# Reading a nanobody interface through its substitutions

The target is a bacterial SnoaL-like domain-containing protein.

Target sequence: MADATTADVQHAIDALIRAFGEHDTAAYFEAFSPDATFVFYTHPVPLPSRDAYRALWTEWESDGFRVLACRSSEQCVTFPAPDVAVLTHRVGTTVRDSTGTVELDERETILFRRRDDSGWIAVHEHLSPQSGPAV

Starting nanobody, numbered sequentially along the chain: QVQLVESGGGLVQPGGSLRLSCAASRSPFGIYEMGWYRQAPGKERESVASHLIDGTTNYADSVKGRFTISRDNAKNTVYLQMNSLKPEDTAVYYCTTILLVNKKQSWGQGTQVTVSS

This is the structural model for those sequences.
């Protein structure tokens, strides 16, 4: 059985994944701290803030970008400090834009920091393509 | 749609150098590949160099060792450094992208490179 801290982090994880998968822009970006940072293999430079990521997202939306579905699997949550949680997981994401639709298979790391007794907020995301095993 | 803006073409003597640049006019969700093709008069368009999202680069045999493709990590811009230019390199050079979502190849308007004495 997960303790109260683990359950609180899991609530934050589930809310973030749901908001992303539903393309709920407001709820998705509220899951991140203003000073959160992002490294995406799909973008050539690290993003230094939530606002930088939101600006990029808005630009994508102007070309019809939407997340149609997001499925998280292989979740592993660790606590390197009492107020820091690290999620690693495999992510199956369906996205579209004006040119078509694609299904992506990705590996993602998200760091959360405790905000208050029960609240957790994302502070860093690293996204990479999922590498399949060799033959 | 991603618009591609090439620059850097021109007239140069054999043995000279030119640097072409190509910028995406906006930031699409993901660019899988950026690259350069060229088309000489009376010939089919051919691949010259490419830079994939994972950093992999590819070159046509005819330009290996003379041309270098590179990417500006601060923006979606690629460069083609062309050294030791030969009259056979005379062509219109086109910037291209392949987007992550649809895998279709998009093209710039092209820039003329002329190598003559």
């Amino acid at each position: 059985m997960a303790d109260a801290t683990t359950a609180d982090v899991q609530h934050a994880i589930d809310a973030l994944i749901r908001a992303f998968g539903e393309h709920d822009t407001a709820a998705y970006f509220e899951a991140f701290s203003p000073d959160a940072t992002f490294v995406f293999y799909t973008h050539p430079v690290p993003l230094p803030s939530r606002d930088a990521y939101r600006a990029l997202w808005t630009e994508w939306e102007s070309d019809g970008f939407r997340v149609l579905a997001c499925r998280s699997s292989e979740q592993c949550v660790t606590f390197p400090a009492p107020d820091v949680a690290v999620l690693t997981h495999r992510v199956g994401t369906t996205v579209r834009d004006s040119t078509g639709t694609v299904e992506l298979d990705e590996r993602e790391t998200i760091l959360f920091r405790r905000r208050d007794d029960s609240g957790w907020i994302a502070v860093h995301e690293h996204l990479s393509p999922q590498s399949g095993p060799a033959v | 749609q991603v618009q591609l803006v090439e620059s850097g073409g021109g007239l140069v003597q054999p043995g000279g150098s030119l640097r072409l640049s190509c910028a995406a006019s906006r930031s699409p969700f993901g660019i899988y590949e950026m690259g350069w093709y060229r088309q000489a008069p009376g010939k089919e368009r051919e691949s010259v160099a490419s830079h994939l999202i994972d950093g992999t680069t590819n070159y046509a045999d005819s330009v290996k060792g003379r041309f270098t493709i590179s990417r500006d990590n601060a923006k979606n811009t690629v460069y083609l450094q062309m050294n030791s230019l030969k009259p056979e390199d005379t062509a219109v050079y086109y910037c291209t992208t392949i987007l992550l979502v649809n895998k279709k190849q998009s093209w710039g308007q092209g820039t003329q490179v002329t190598v003559s004495s």

All structures here are computed, and the effect of each substitution is inferred from how a prediction rates the interface, with nothing measured.

## CDR1 and its neighboring loops

The first design combines Ser27Asp, Phe29Leu and Ile53Val, and it scores below the starting nanobody. In the starting complex, binder Ser27 forms backbone hydrogen bonds with target Glu59 and Trp60. Binder Phe29 lies against target Trp60, Phe65, Val95 and Leu104, while Ile53 in CDR2 rests on target Tyr41. The variant has no reliable docking position. Smaller side chains may cover those hydrophobic surfaces poorly, and Asp27 may repel Glu59, but the effects can't be separated.

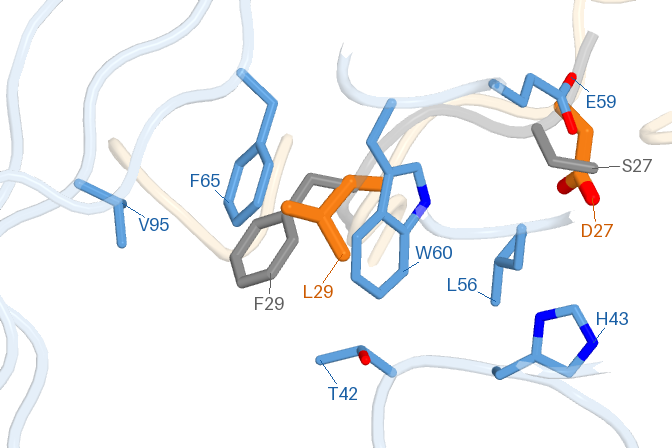
Binder Phe29Leu and Ser27Asp with target Glu59, Trp60, Phe65 and Val95, showing old side chains in gray, new ones in orange and target residues in blue. The close-ups each come from a single predicted structure, whose polar contacts are dashed; the text counts only contacts that most of the models share.

Ile53Thr on its own reduces predicted binding. The model no longer places the nanobody with confidence. Threonine is branched like isoleucine but shorter and more polar, so it probably makes a poorer partner for the target's Tyr41 ring in the starting orientation.

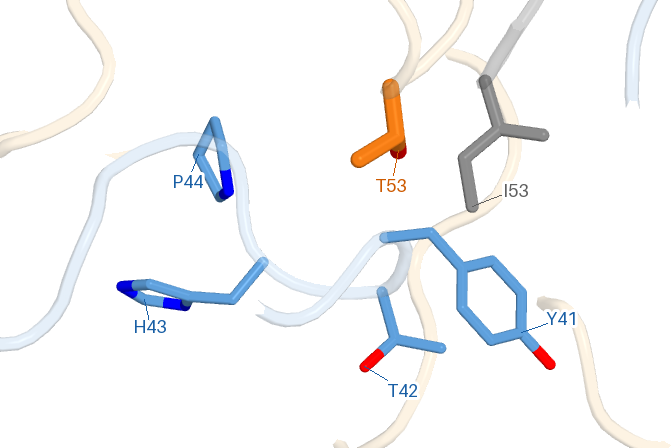
Binder Ile53Thr with target Tyr41, Thr42, His43 and Pro44.

With Arg26Lys, Ser27Asp and Leu100Asp, the modelled interaction gets weaker. Binder Arg26 only grazes target Glu59, Ser62 and Asp63, and lysine keeps its charge. The aspartates are more drastic: one replaces the serine beside target Glu59, and the other replaces a CDR3 leucine that leans on target Leu104. Charge could be costly in either place, though no dependable complex emerges to check this.

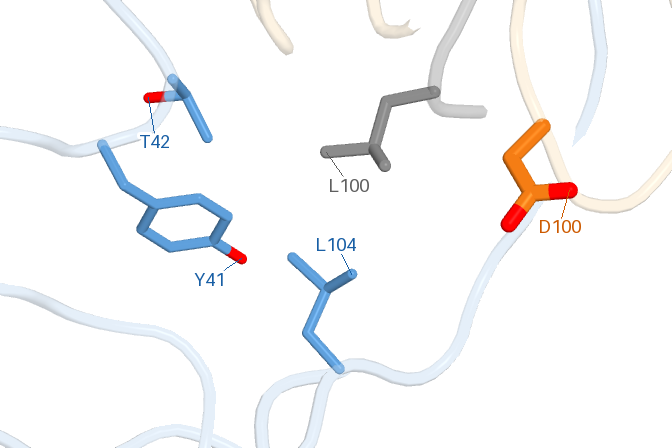
Binder Leu100Asp, overlaid on the earlier pose, with target Tyr41, Thr42 and Leu104.

## CDR3 and the binding orientation

Lys103Gln is favored by the calculation and becomes the current lead. Neither side chain holds a steady contact with the target, so local contacts don't explain the gain. The nanobody does shift, however. Binder Gln1 gains a backbone hydrogen bond to target Ser98, and binder Arg26 now packs against target Leu56 and forms a backbone hydrogen bond with Glu59.

In exchange, binder Ser27 loses its bond to Glu59, and Phe29 leaves target Trp60 and Phe65, which binder Pro28 covers in the new orientation. A residue with no lasting contact can apparently change how all the others are presented.

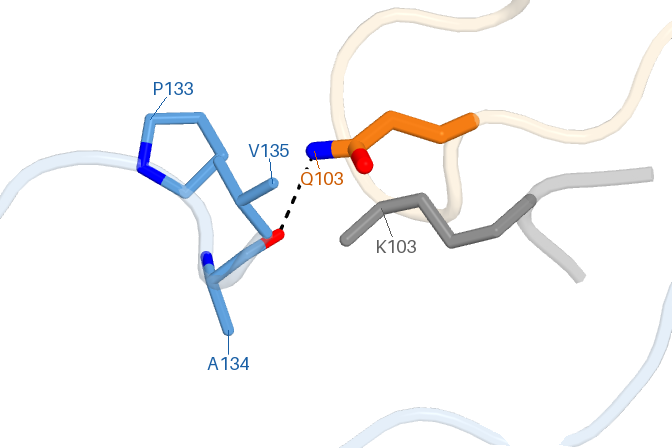
Binder Lys103Gln with target Pro133, Ala134 and Val135.

## The loops facing target Glu59, Trp60 and Tyr41

Adding Arg26Val, Ser27Met and Pro28Trp gives a design that scores far below the current lead. Valine cannot reproduce the salt bridge from binder Arg26 to target Glu59. Methionine adds bulk where Ser27 just brushes the target, and tryptophan must fit where a compact proline meets target Trp60 and Phe65. Crowding is a plausible cause, but the docking is too uncertain to confirm it.

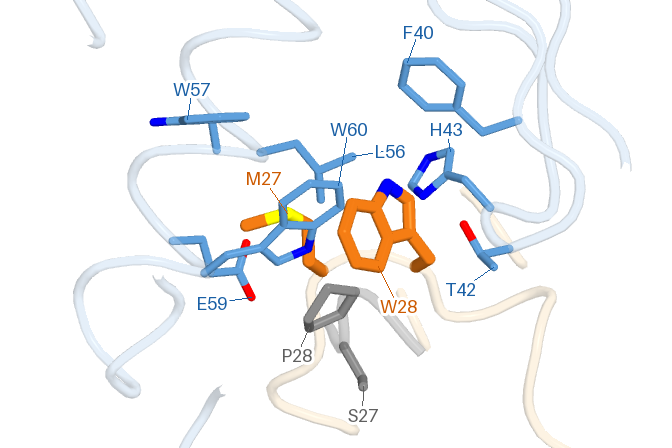
Binder Pro28Trp and Ser27Met, overlaid on the earlier pose, with target Leu56, Glu59 and Trp60.

Ser27Tyr, Gly30Ala and Leu99Gly together are strongly disfavored. Binder Ser27 skims target Thr42, Trp60 and Asp97, and Gly30 also skims Thr42, but light contact need not mean spare room. Glycine at binder position 99 removes the side chain resting on target Thr99 and may loosen CDR3. Any of these could explain why no convincing complex forms in the model.

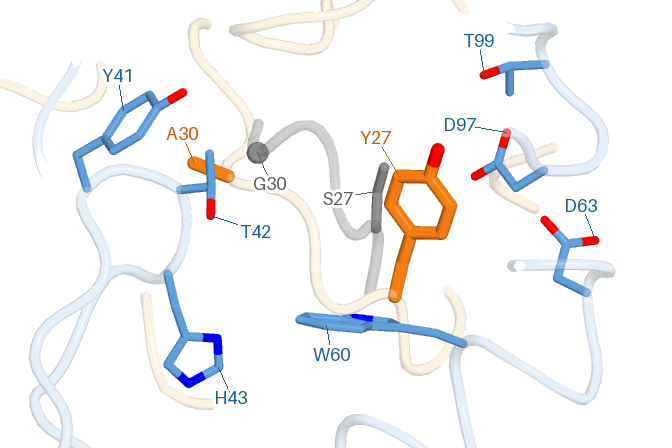
Binder Ser27Tyr and Gly30Ala, overlaid on the earlier pose, with target Thr42, Trp60 and Asp97.

For Arg26Asn, Ile53Asn and Val101Leu, predicted binding is greatly improved, and this design becomes the current lead. Binder Asn26 keeps the packing on target Leu56 and Glu59 and the backbone bond to Glu59, while trading the salt bridge for a hydrogen bond. An acidic target residue evidently doesn't require a positive partner.

Binder Val101 sat against target Val102 and Leu104, whereas the longer leucine meets Tyr41, Thr42 and Leu104, a good setting for a nonpolar side chain. Binder Pro28 also picks up target Asp97. Position 53 has no steady contact in this orientation as either Ile or Asn. The changes at 26 and 101 offer the clearest explanations, but the credit belongs to the combination.

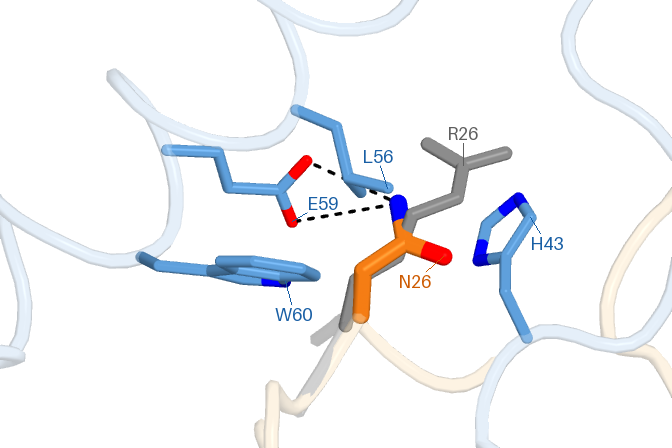
Binder Arg26Asn with target His43, Leu56, Glu59 and Trp60.

The modelled interaction gets much weaker with Asn26Arg, Pro28Val and Leu101Val. This design undoes the substitutions that brought the extra hydrogen bond to target Glu59 and the reach to Tyr41 and Thr42. It also replaces the proline lying on target Trp60, Phe65 and Asp97. With no trustworthy placement, the reversions and Val28 can't be judged separately here.

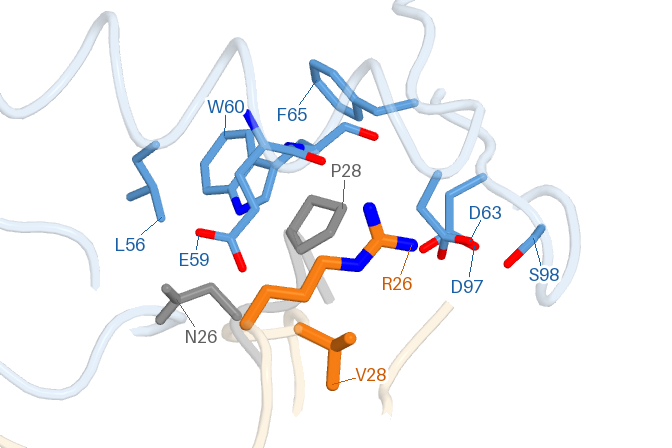
Binder Asn26Arg and Pro28Val, overlaid on the earlier pose, with target Glu59, Trp60, Phe65 and Asp97.

Pro28Asp alone sharply reduces predicted binding, leaving the docking unresolved. In the current lead, this binder position touches the aromatic rings of target Trp60 and Phe65 as well as acidic Asp97. A carboxylate there would probably give up water without finding a good partner, and it may also repel Asp97.

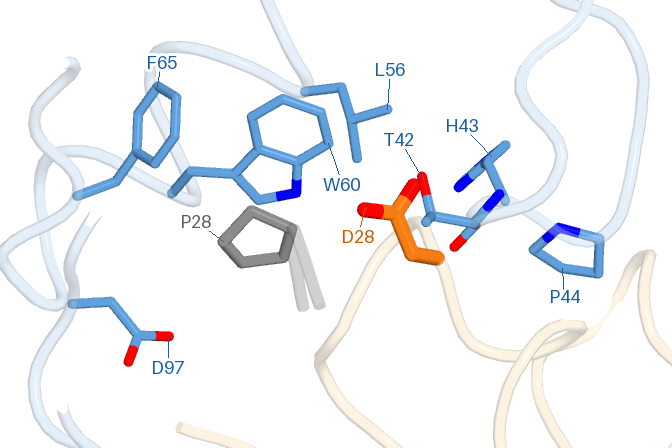
Binder Pro28Asp, overlaid on the earlier pose, with target Trp60, Phe65 and Asp97.

## Contacts along the target's strands and loops

Phe29Leu, Leu100Ile and Leu101Phe score far below the current lead. Binder Phe29 spreads across target Val95, Arg96, Asp97 and Val102, Leu100 rests on target Tyr41, and Leu101 fits against Tyr41, Thr42 and Leu104. All the replacements are hydrophobic, yet the model finds no secure fit. Shape seems to matter, since the substitutions remove a flat ring, move a branch point and add a ring elsewhere.

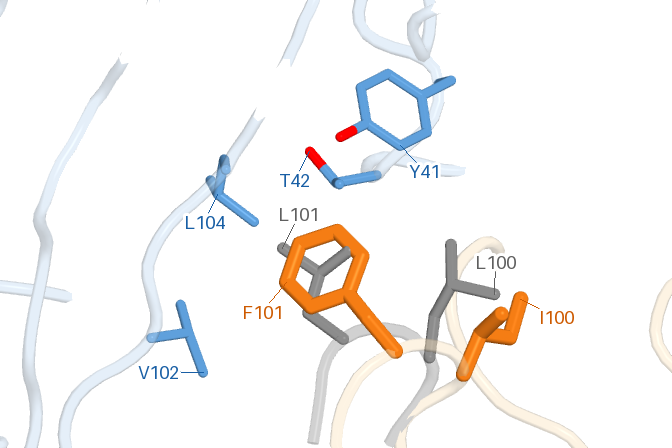
Binder Leu101Phe and Leu100Ile, overlaid on the earlier pose, with target Tyr41, Thr42, Val102 and Leu104.

The calculation disfavors Asn102His. Like asparagine, the binder's histidine hydrogen-bonds to target Thr99 and packs on target Val102, and it even adds packing on Thr99. Meanwhile, binder Pro28 loses its contact with target Asp97. The larger ring may nudge the interface, although the contacts don't fully explain the decline.

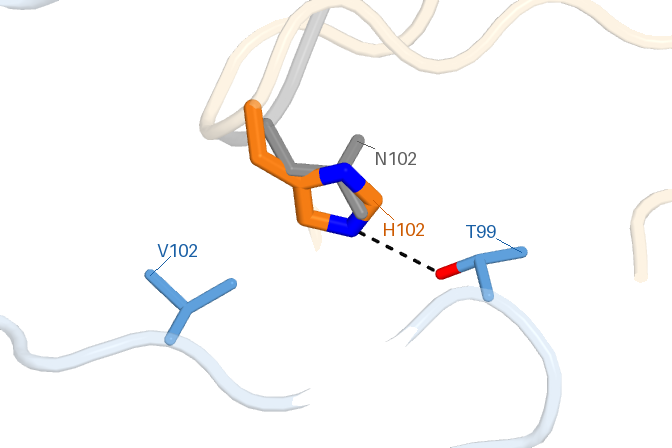
Binder Asn102His with target Thr99 and Val102.

With Ser27Arg, Phe29Tyr and Gly30Val, predicted binding falls steeply. Arginine and valine enlarge small binder residues that only lightly touch the target around Thr42. Tyrosine keeps the ring that lies along target Val95 to Asp97 but adds a hydroxyl needing space and a partner. No credible complex results, so crowding of CDR1 remains an inference.

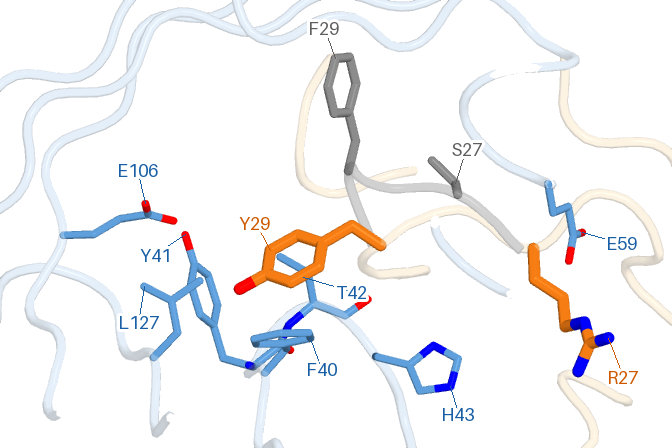
Binder Phe29Tyr and Ser27Arg, overlaid on the earlier pose, with target Tyr41, Thr42, His43 and Glu59.

Asn26Asp, Leu100Asp and Leu101Phe make the modelled interaction far weaker, with no well-defined docking. The amide of binder Asn26 can donate a hydrogen bond to target Glu59, whereas aspartate offers a like charge. Asp100 replaces a nonpolar contact on target Tyr41, and Phe101 demands more room between Tyr41 and Leu104. Each is a reasonable suspect.

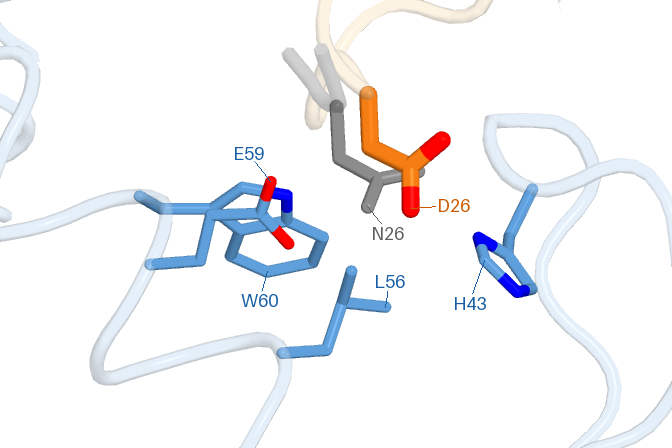
Binder Asn26Asp with target His43, Leu56, Glu59 and Trp60.

Phe29Val, Gly30Gln and Leu101Trp are heavily disfavored as a set. Valine is probably too short to cover the target surface from Val95 to Val102 that binder Phe29 occupies. Glutamine and tryptophan both add bulk near target Thr42. The model can't settle on a placement, which fits the other designs with a ring at binder position 101, though all carry additional substitutions.

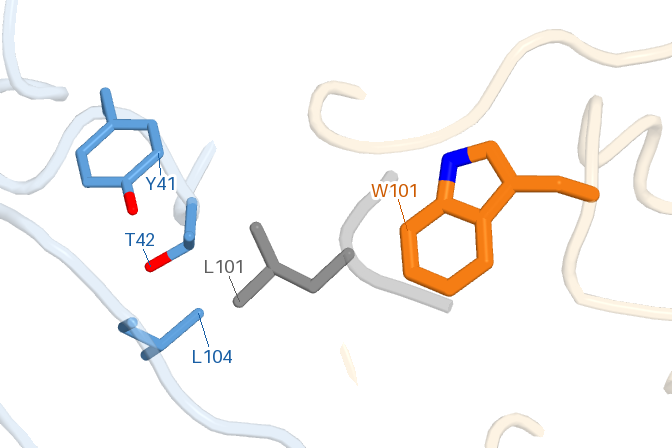
Binder Leu101Trp, overlaid on the earlier pose, with target Tyr41, Thr42 and Leu104.

## The middle of CDR1

Pro28Val, Tyr32Asn and Gln105Glu score above the current lead and are carried forward. Binder Val28 retains proline's contacts with target Trp60, Phe65 and Asp97 and adds Val95, as suits a compact nonpolar side chain. Binder positions 32 and 105 have no steady target contact before or after, though indirect effects are possible. Since valine is accommodated here, the earlier Pro28Val design more likely suffered from its reversions at 26 and 101.

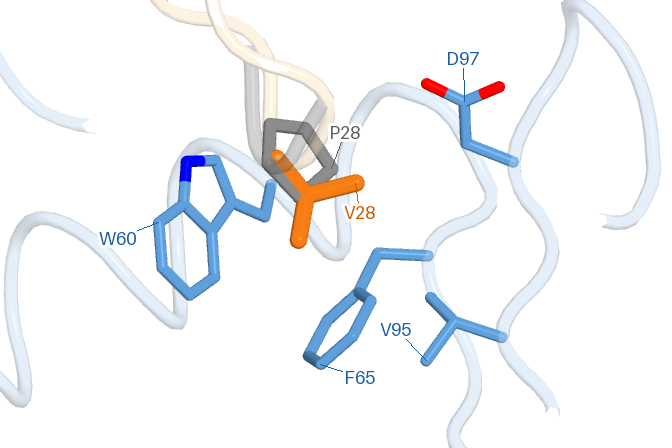
Binder Pro28Val with target Trp60, Phe65, Val95 and Asp97.

Gly30Thr by itself greatly reduces predicted binding. Binder Gly30 makes only glancing contact with target Thr42, yet the threonine variant can't be docked reliably. There may be no room for a side chain, or the loop may need glycine's backbone freedom. Either reading also fits the designs containing Ala, Val or Gln here.

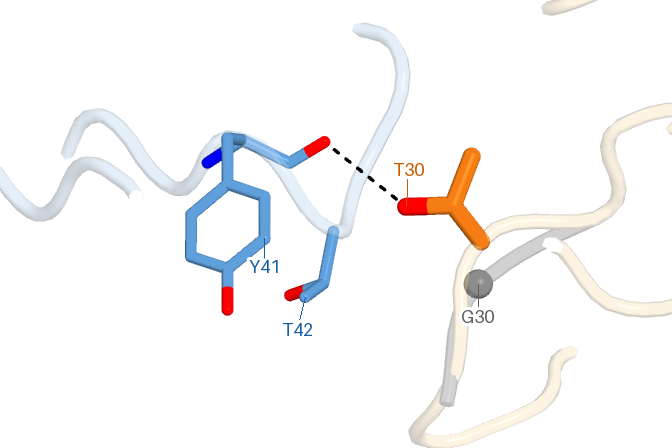
Binder Gly30Thr with target Tyr41 and Thr42.

## What this target wants from a binder

The best design overall carries Arg26Asn, Pro28Val, Tyr32Asn, Ile53Asn, Val101Leu, Lys103Gln and Gln105Glu. It scores far above the starting nanobody and has a confidently predicted interface.

Final sequence: QVQLVESGGGLVQPGGSLRLSCAASNSVFGINEMGWYRQAPGKERESVASHLNDGTTNYADSVKGRFTISRDNAKNTVYLQMNSLKPEDTAVYYCTTILLLNQKESWGQGTQVTVSS

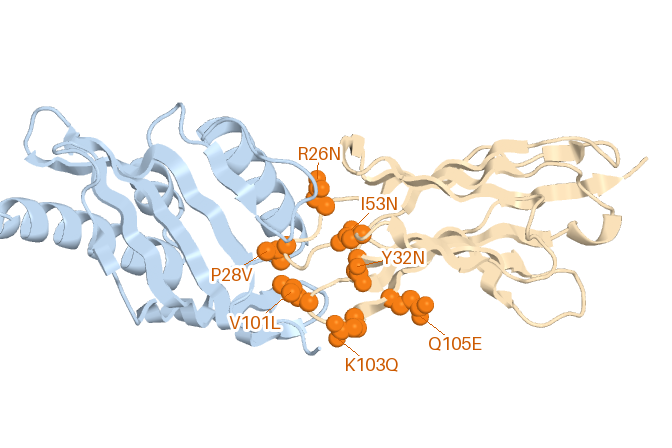
The whole final complex, with the target in pale blue, the binder in pale orange and side chains that differ from the start as orange spheres.

The predictions favor an interface carried by CDR1 and CDR3. In CDR1, that means a neutral hydrogen-bonding Asn26 against target Glu59, a compact nonpolar residue at 28 against Trp60 and Phe65, and the flat ring of Phe29 along Val95 to Asp97. Glycine is preferred at 30, and every design that replaces Ser27 scores lower, though none changes it alone.

In CDR3, the calculation favors leucines at 99 to 101 against target Thr99, Tyr41, Thr42 and Leu104, a small polar Asn102 bonding to Thr99, and Gln over Lys at 103. Binder Lys104 also packs on target Thr99. From the framework, Gln1 forms backbone hydrogen bonds with target Asp63 and Ser98, and Asn73 rests on Pro44.

The clearest things to avoid, each tested singly, are Asp at binder position 28, Thr at 30 and His at 102. Designs with several substitutions also suggest avoiding acids at 26, 27 and 100, extra bulk at 27 and 28, replacements for Phe29, and aromatic rings at 101.